User: A phenylalanine is the lone aromatic residue in this site on a bacterial protein containing the alpha-beta domain of ribosomal protein uL6. How does my antibody Fv meet that surface?

Target: MSKIGKRPIKLVQDVKVAFNNRVLEVKGPKGSLSSRHIGIDLVIDNETLSVIPSNEGSTKTALIGTTWKLINNMIHGVSQGFQKQLNLVGVGF

Starting design: VH: EVKLQESGAELVKPGASVKLSCKASGYTFTDYFIDWVKQRPGQGLEWIGNIDPETGEINYNEKFKNKATLTVDTSSSTAYMQLSSLTSDDSAVYYCARRVRFAGPGSGKALDFWGQGTSVTVSS VL: DIVMTQSQKFMSTSVGDRVSITCKASQNVYPDLSWYQQKPGKSPKPLIYWGTRRHTGVPDRFTGSRSGTDFTLTISNVQSEDLADYFCEQSRNQPFTFGAGTKLELK

Computed backbone of the complex, before any changes:
């Protein structure tokens, strides 16, 4: 657990994540979601994902909490599904 | 069976260019970055850069940005590296290797499969 | 650039011994630390990812450990086929960087 972070998020079976160039991609049986994260770092270790302060500067505690909740919801969505809601919200362009 | 098959040894003159290839098989080509690594005789490993075959995103080590050009052909599952303006310092073995795009249970960001290496010798 | 320091360039050992190869990062790279084995004339082969986890097919005698920015590859019960160069790599921040390597020799 980080000093000021939330508890690690468990990566459930068949959920994979990629965090490259500040873009998180979450892939699971129900689909894929992505989001951009600046000012935090992500650590994938021992089948968990942790949201931690950025190495390069100060990180606001509220940003860690907000980011944690968003990512947890993304993992749940690609695993359990947002089927109706994903159709309404995920049509971005 | 996962395999990265690199092109054959190159003997080239200073100032020339060479294009090395890395043909992937046995896995979904677009699920992995292709990284390129330089090894000079008796020296360690230097990361040149990588390319994401899914998006075309390229990441270069700044040291090699004016030396190497990375490309992919997804239809043939082949990655390429062109080395330009060759000098004796470019004489080395060059590896391609794959790195997962997606991490999760049992899958970390190591270079898990490597090509056999391509020897490039620059001589006048 | 993150510097990965393997201070021991050579190590001599005997079959059955325990050896530890160290790698120090110039800043935090956890958990994105990997270990590779390279035998003469061969390409590198992965041993450890996430600093501590063995790749598929890697014998149990290879273990990875971490203390802060210090990483250790331990080989228990050394076998003759373990003669090789061992490299650490950080893949946390670009450019990704390797240690200079440690050559394991049997006496």
């Amino acid at each position: 657990m980080s000093k000021i972070g939330k508890r690690p998020i468990k990566l459930v079976q068949d959920v994979k994540v990629a965090f490259n160039n500040r873009v998180l991609e979450v892939k699971g049986p129900k689909g894929s979601l992505s989001s951009r994260h600046i000012g935090i770092d992500l650590v994938i270790d021992n089948e968990t994902l942790s949201v931690i302060p950025s190495n390069e500067g100060s990180t606001k505690t509220a940003l860690i909490g907000t980011t944690w909740k968003l990512i947890n919801n993304m993992i749940h969505g690609v695993s359990q599904g947002f089927q109706k809601q994903l159709n309404l919200v995920g049509v971005g362009f | 069976e996962v395999k990265l098959q690199e092109s054959g040894a190159e003997l080239v003159k200073p100032g020339a260019s060479v294009k090395l290839s890395c043909k992937a098989s046995g896995y979904t080509f677009t699920d992995y970055f292709i990284d390129w690594v330089k090894q000079r005789p008796g020296q360690g490993l230097e990361w040149i850069g990588n390319i994401d075959p899914e998006t075309g995103e390229i990441n270069y080590n700044e040291k090699f940005k004016n030396k190497a050009t990375l490309t992919v052909d997804t239809s043939s599952s082949t990655a390429y590296m062109q080395l330009s303006s060759l000098t004796s310092d470019d004489s080395a073995v060059y590896y391609c290797a794959r790195r997962v795009r997606f991490a999760g249970p049992g899958s970390g960001k190591a270079l898990d499969f490597w090509g056999q290496g391509t020897s490039v010798t620059v001589s006048s | 650039d993150i510097v990965m320091t393997q201070s021991q360039k050579f190590m001599s050992t005997s079959v059955g011994d325990r050896v530890s190869i160290t790698c120090k990062a110039s800043q935090n790279v956890y958990p994105d630390l990997s270990w590779y084995q390279q035998k003469p004339g061969k390409s590198p082969k992965p041993l450890i990812y996430w600093g501590t986890r063995r790749h598929t097919g890697v014998p149990d005698r290879f273990t990875g450990s971490r203390s802060g920015t210090d990483f250790t590859l331990t080989i228990s019960n050394v076998q003759s086929e373990d003669l090789a160069d061992y490299f650490c790599e950080q893949s946390r921040n670009q450019p990704f960087t390797f240690g200079a390597g440690t050559k394991l020799e049997l006496k």

Model: All structures and binding outcomes here are computational estimates, and none is measured. H: and L: mark the antibody's heavy and light chains, each numbered sequentially; target residues have no prefix.

In CDR-H3, H:F102 lies across K16, V17, A18, E25 and K27, H:A103 pairs backbones with V17, and H:R101 forms a salt bridge to E25. The light chain covers D41 through D45.

User: What does H:K109R + L:R53E do?

Model: It is predicted to impair binding. H:K109 has no steady partner and L:R53 only grazes N46. The mutant cannot be placed reliably, though a glutamate might be repelled by nearby D45 and E47. The start remains the working design.

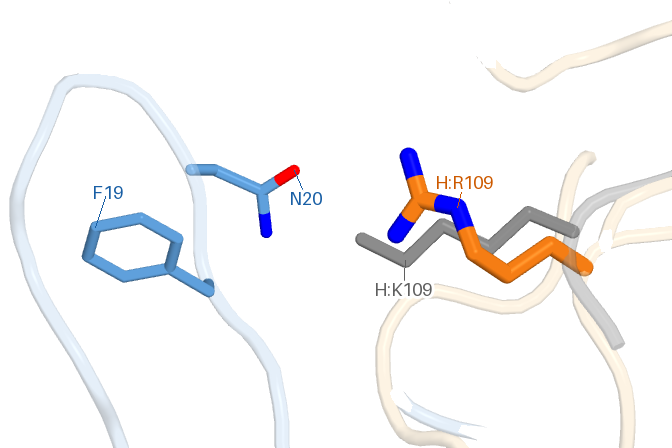
H:K109R is shown with the old side chain gray, the new one orange, and target residues F19 and N20 blue. Each close-up shows one of several predicted models, with close polar atoms joined by dashes; the text counts only contacts that most of the models share.

User: And H:A103S + L:W50F?

Model: Computed binding goes up, and this becomes the working design. H:S103 keeps the V17 backbone bond and adds packing against I44. In CDR-L2, the smaller L:F50 settles against D45 and N46, which tryptophan only brushes. Either change could be responsible.

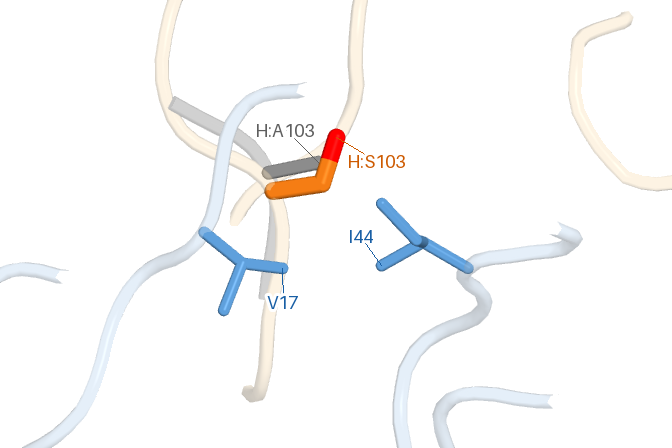
H:A103S appears beside V17 and I44.

User: What about H:F33S + H:K109R?

Model: Computed binding drops sharply, with no dependable pose. Serine removes the CDR-H1 ring that rests on N20, a plausible cost, although H:K109R may contribute.

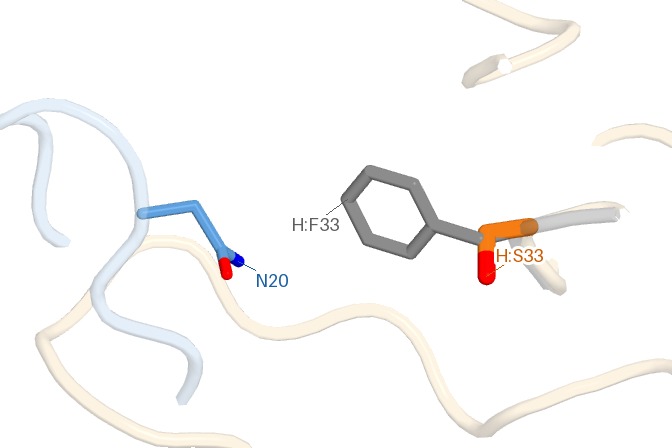
H:F33S is overlaid on the earlier pose near N20.

User: How does H:F102H + H:P105Q fare?

Model: It is predicted to impair binding severely. Histidine offers a smaller, more polar ring to the patch around A18, and glutamine replaces a proline that now touches L11 and Q13. Packing may suffer, but the new contacts are uncertain.

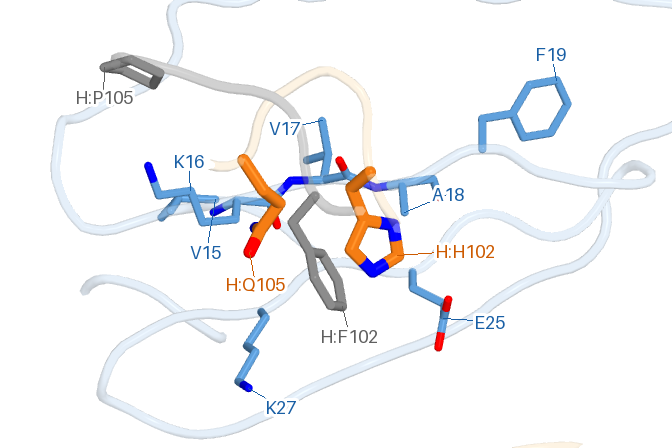
H:F102H + H:P105Q is laid onto the earlier pose by K16, A18 and E25.

User: What happens with H:S107D + L:R92K?

Model: Computed binding goes far down, leaving the pose unresolved. H:S107 only skims K16 and N46, whereas L:R92 in CDR-L3 bridges to D41, bonds to the L42 backbone and leans on V43. Lysine keeps the charge but perhaps cannot do all three.

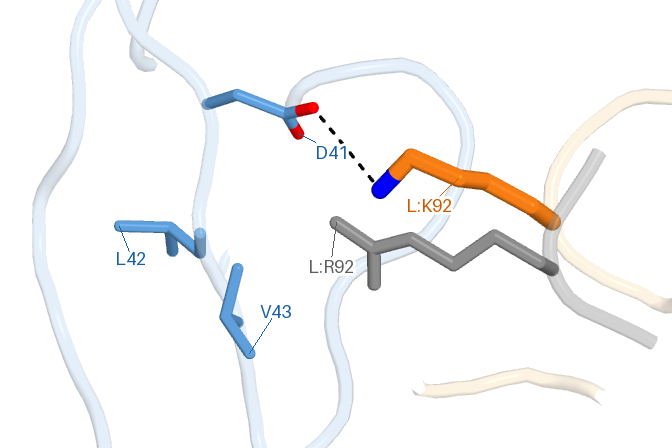
L:R92K is shown with D41, L42 and V43.

User: And H:P105E + H:K109A?

Model: A large loss of binding is predicted. The mutant gives up the proline against L11 and Q13, and a lysine with no stable contact. Without a trustworthy pose, the cause stays open.

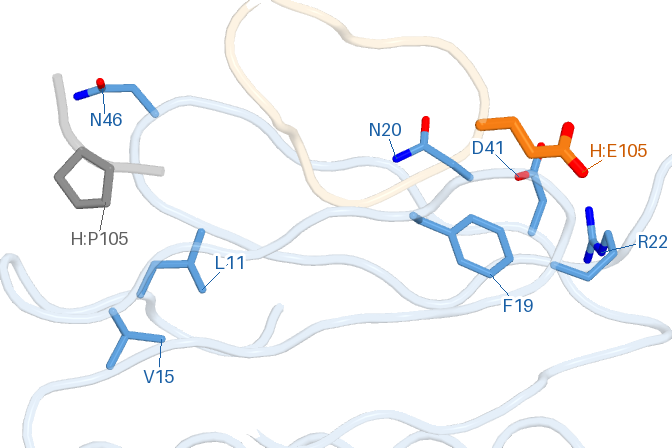
H:P105E is superimposed on the earlier pose with L11, V15 and N46.

User: What of H:N59D + H:F102L + H:S103R?

Model: Computed binding falls steeply, and no clear placement emerges. H:N59 hardly reaches N21, so CDR-H3 is the likelier cause: leucine lacks the flat face that covers the strands, and arginine may crowd the space by V17 and I44.

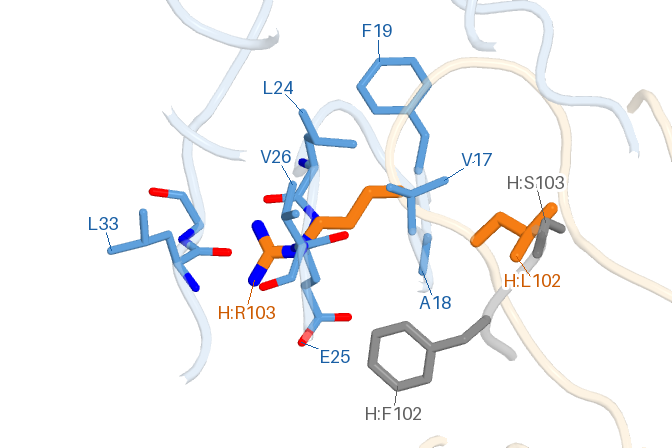
H:F102L + H:S103R is set on the earlier pose near V17, A18 and E25.

User: How about H:F33N + L:Y30N?

Model: This is predicted to impair binding greatly. Small amides replace the ring on N20 and a CDR-L1 ring lightly touching V43 and D45. Lost aromatic surface may matter, though the mutant's contacts cannot be assigned.

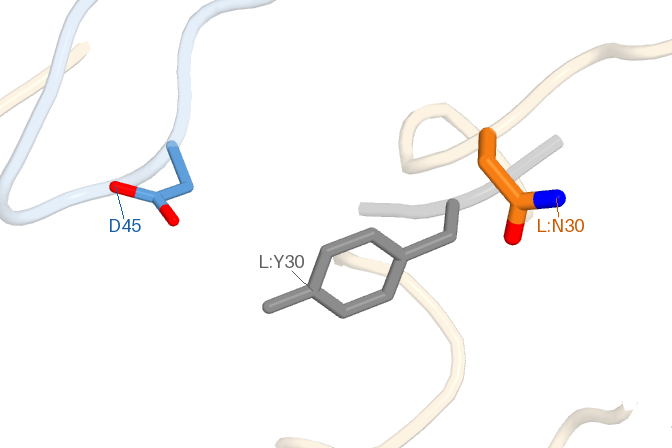
L:Y30N is drawn beside D45.

User: And H:R101S + L:D32E?

Model: Computed binding goes down a long way, without a credible pose. Serine cannot keep the H:R101 salt bridge to E25, which probably matters more than the glancing contact of L:D32 with I44.

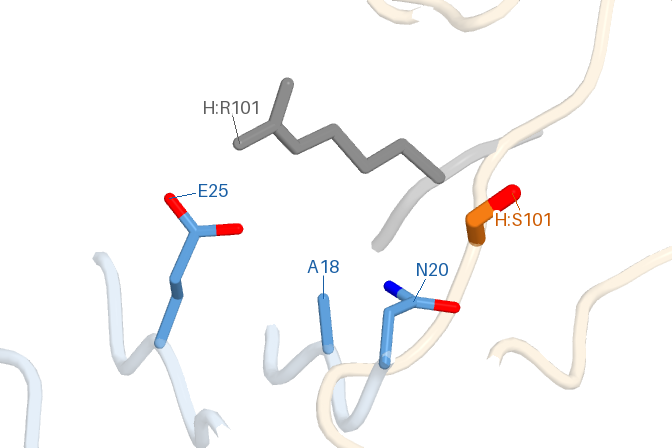
H:R101S is overlaid on the earlier pose with A18, N20 and E25.

User: What does H:F102W + H:G104S + H:P105R do?

Model: It is predicted to improve binding, and all three changes enter the working design. H:W102 covers the same patch with a larger ring. Where glycine makes only faint contacts, H:S104 hydrogen-bonds to the V17 backbone and N46. H:R105 bonds to the Q13 backbone and lies against K16.

Elsewhere, H:S103 and H:K109 gain bonds to the F19 backbone, and L:R53 trades packing on N46 for a salt bridge to D45, which L:P31 no longer packs against. The richer hydrogen bonding may explain the gain, but no change is isolated.

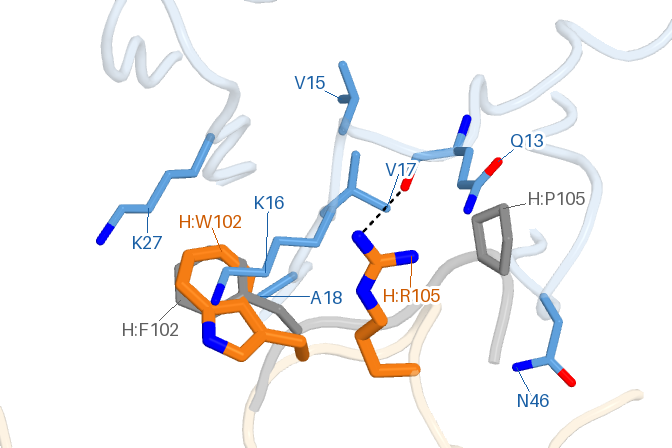
H:F102W + H:P105R appears with Q13, K16, A18 and K27.

User: What about H:V100H + H:R105L?

Model: Computed binding rises, so both carry forward. Neither residue at H:100 holds a target contact, and H:L105 stays against K16 while losing the Q13 bond. The contacts do not explain the gain.

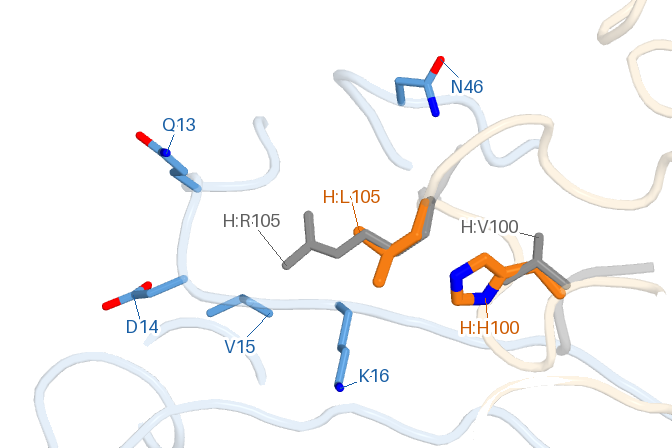
H:V100H + H:R105L is shown with Q13, K16 and N46.

User: How does H:L105N + L:R92T fare?

Model: It is predicted to impair binding heavily. H:N105 leaves K16, and the short L:T92 loses hold of D41 and L42. Several contacts with N46 also vanish, and new CDR-L1 contacts with I52 and N55 apparently cannot compensate.

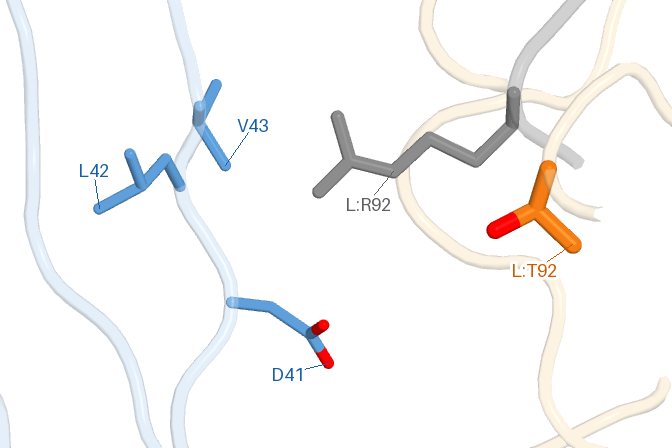
L:R92T is drawn with D41, L42 and V43.

User: And H:F33D + H:S103P?

Model: Computed binding plunges, and the pose shifts. H:P103 touches A18, but its bonds to V17 and F19 are gone, as are neighbouring ones. Proline has neither a backbone NH nor a hydroxyl, which plausibly undoes the pairing. H:D33 also loses a faint N20 contact.

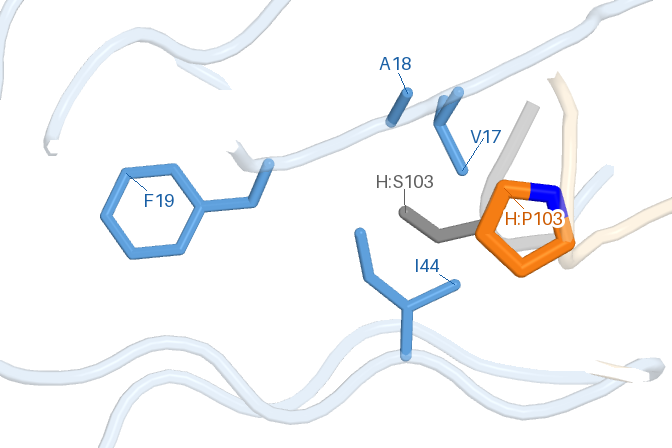
H:S103P appears among V17, A18, F19 and I44.

User: What happens with H:N59F + L:F50W?

Model: Computed binding goes down. In CDR-H2, H:F59 swaps a hydrogen bond to N21 for packing. L:W50 still meets D45 and N46, but the CDR-H3 bonds to N46 and the L:R53 bridge to D45 disappear, perhaps crowded out by the larger ring.

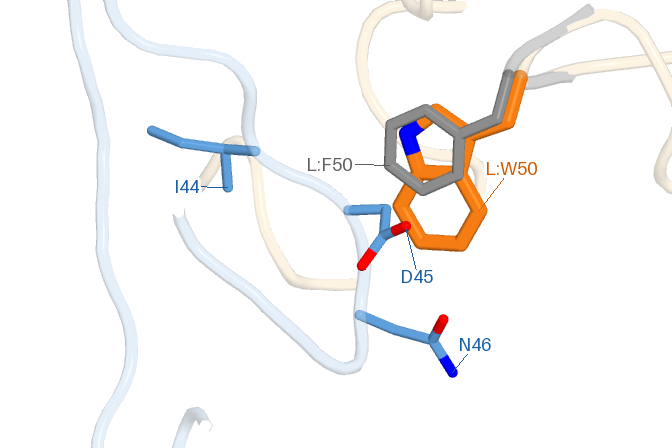
L:F50W is shown by I44, D45 and N46.

User: What of H:W102D + H:S104Y + L:N28H?

Model: Predicted binding is far weaker, with no settled pose. Aspartate replaces the broad ring with a negative charge near E25, and tyrosine may not fit where serine bonds to V17. L:N28 only grazes N55, so it seems a lesser suspect.

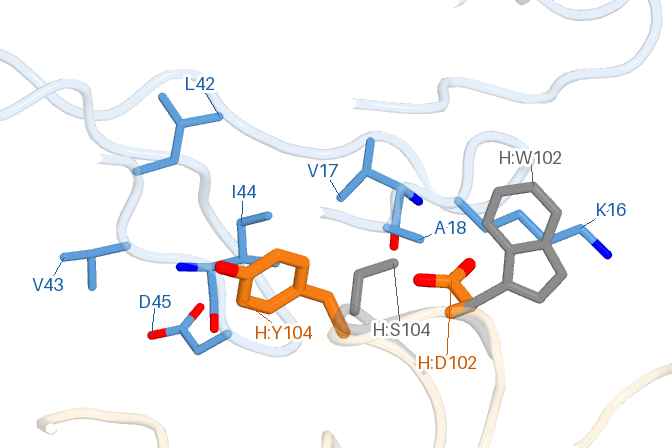
H:W102D + H:S104Y is laid onto the earlier pose near K16, V17 and I44.

User: How about H:L105E + L:R92W?

Model: The pair is predicted to improve binding and joins the working design. H:E105 keeps the packing on K16, whose charge may suit it, although no salt bridge appears. L:W92 lies against D41 and L42, suggesting that a broad ring can replace arginine's polar bonds.

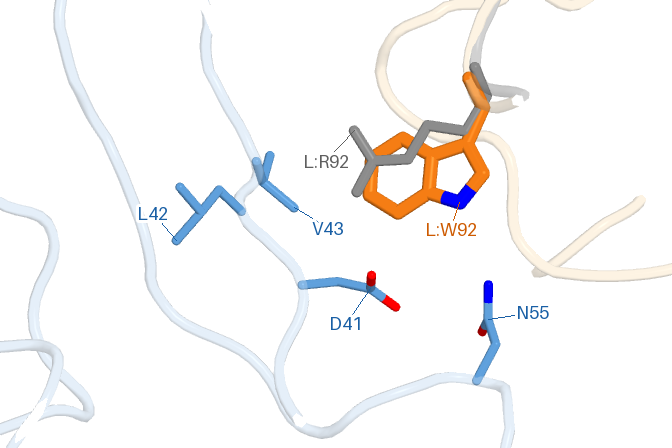
L:R92W appears with D41, L42, V43 and N55.

User: And H:F33E + H:E105Y?

Model: Computed binding drops markedly. H:Y105 still rests on K16, and H:E33 loses only a light touch on N20. These small differences do not account for so large a fall.

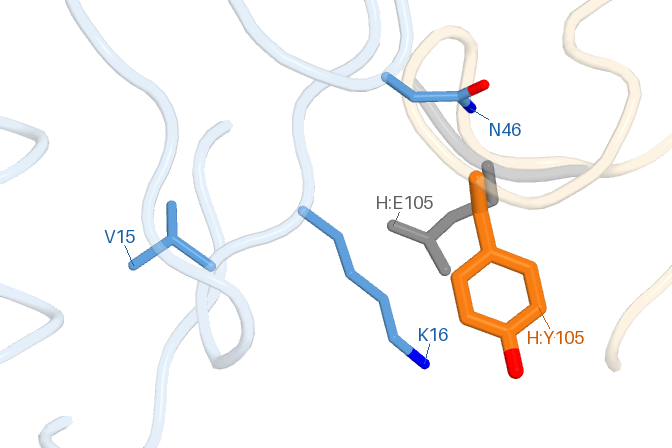
H:E105Y is drawn with V15, K16 and N46.

User: What does H:S104A + L:R53P do?

Model: It is predicted to impair binding strongly. Alanine removes the hydroxyl that bonds to V17, and proline removes an arginine now bridging D45 and E47 and bonding to N46. Either loss could matter, but the new pose is unreliable.

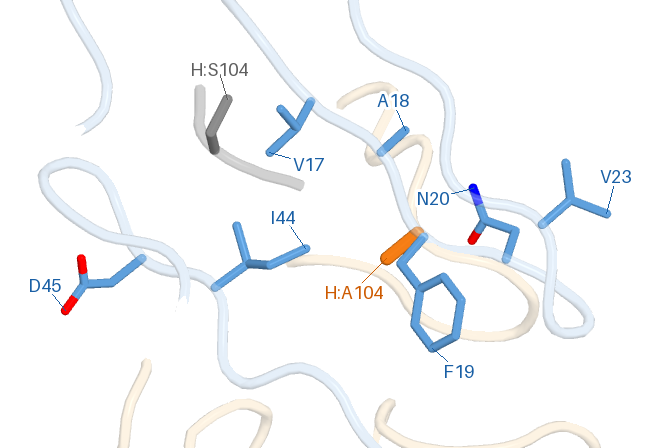
H:S104A is set on the earlier pose by V17, F19 and I44.

User: Which design is best overall, and what does this target want?

Model: The best carries H:V100H + H:F102W + H:A103S + H:G104S + H:P105E + L:W50F + L:R92W. Its computed binding is far better than the start's, with a confidently modelled interface.

Final design: VH: EVKLQESGAELVKPGASVKLSCKASGYTFTDYFIDWVKQRPGQGLEWIGNIDPETGEINYNEKFKNKATLTVDTSSSTAYMQLSSLTSDDSAVYYCARRHRWSSEGSGKALDFWGQGTSVTVSS VL: DIVMTQSQKFMSTSVGDRVSITCKASQNVYPDLSWYQQKPGKSPKPLIYFGTRRHTGVPDRFTGSRSGTDFTLTISNVQSEDLADYFCEQSWNQPFTFGAGTKLELK

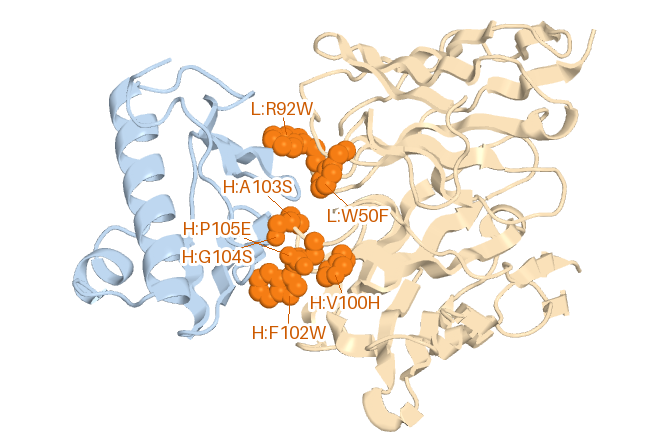
The whole complex shows the target in pale blue, the binder in pale orange, and side chains that differ from the start as orange spheres.

The predictions favor a CDR-H3 fitted along the target strand from K16 to F19: a large aromatic at H:102, serines at H:103 and H:104 to bond with the backbone, arginine at H:101 for E25, and lysine at H:109 for the F19 backbone. H:105 depends on context, since glutamate appears in both a loss and a gain. On the light chain, they favor phenylalanine at L:50, arginine at L:53 facing D45 and E47, and tryptophan or arginine at L:92 against D41 and L42.

They disfavor smaller or polar residues at H:102, proline or bulk at H:103, bulk at H:104, and polar replacements for H:F33, despite its modest contact. Every mutant combines changes, so each of these preferences is an inference.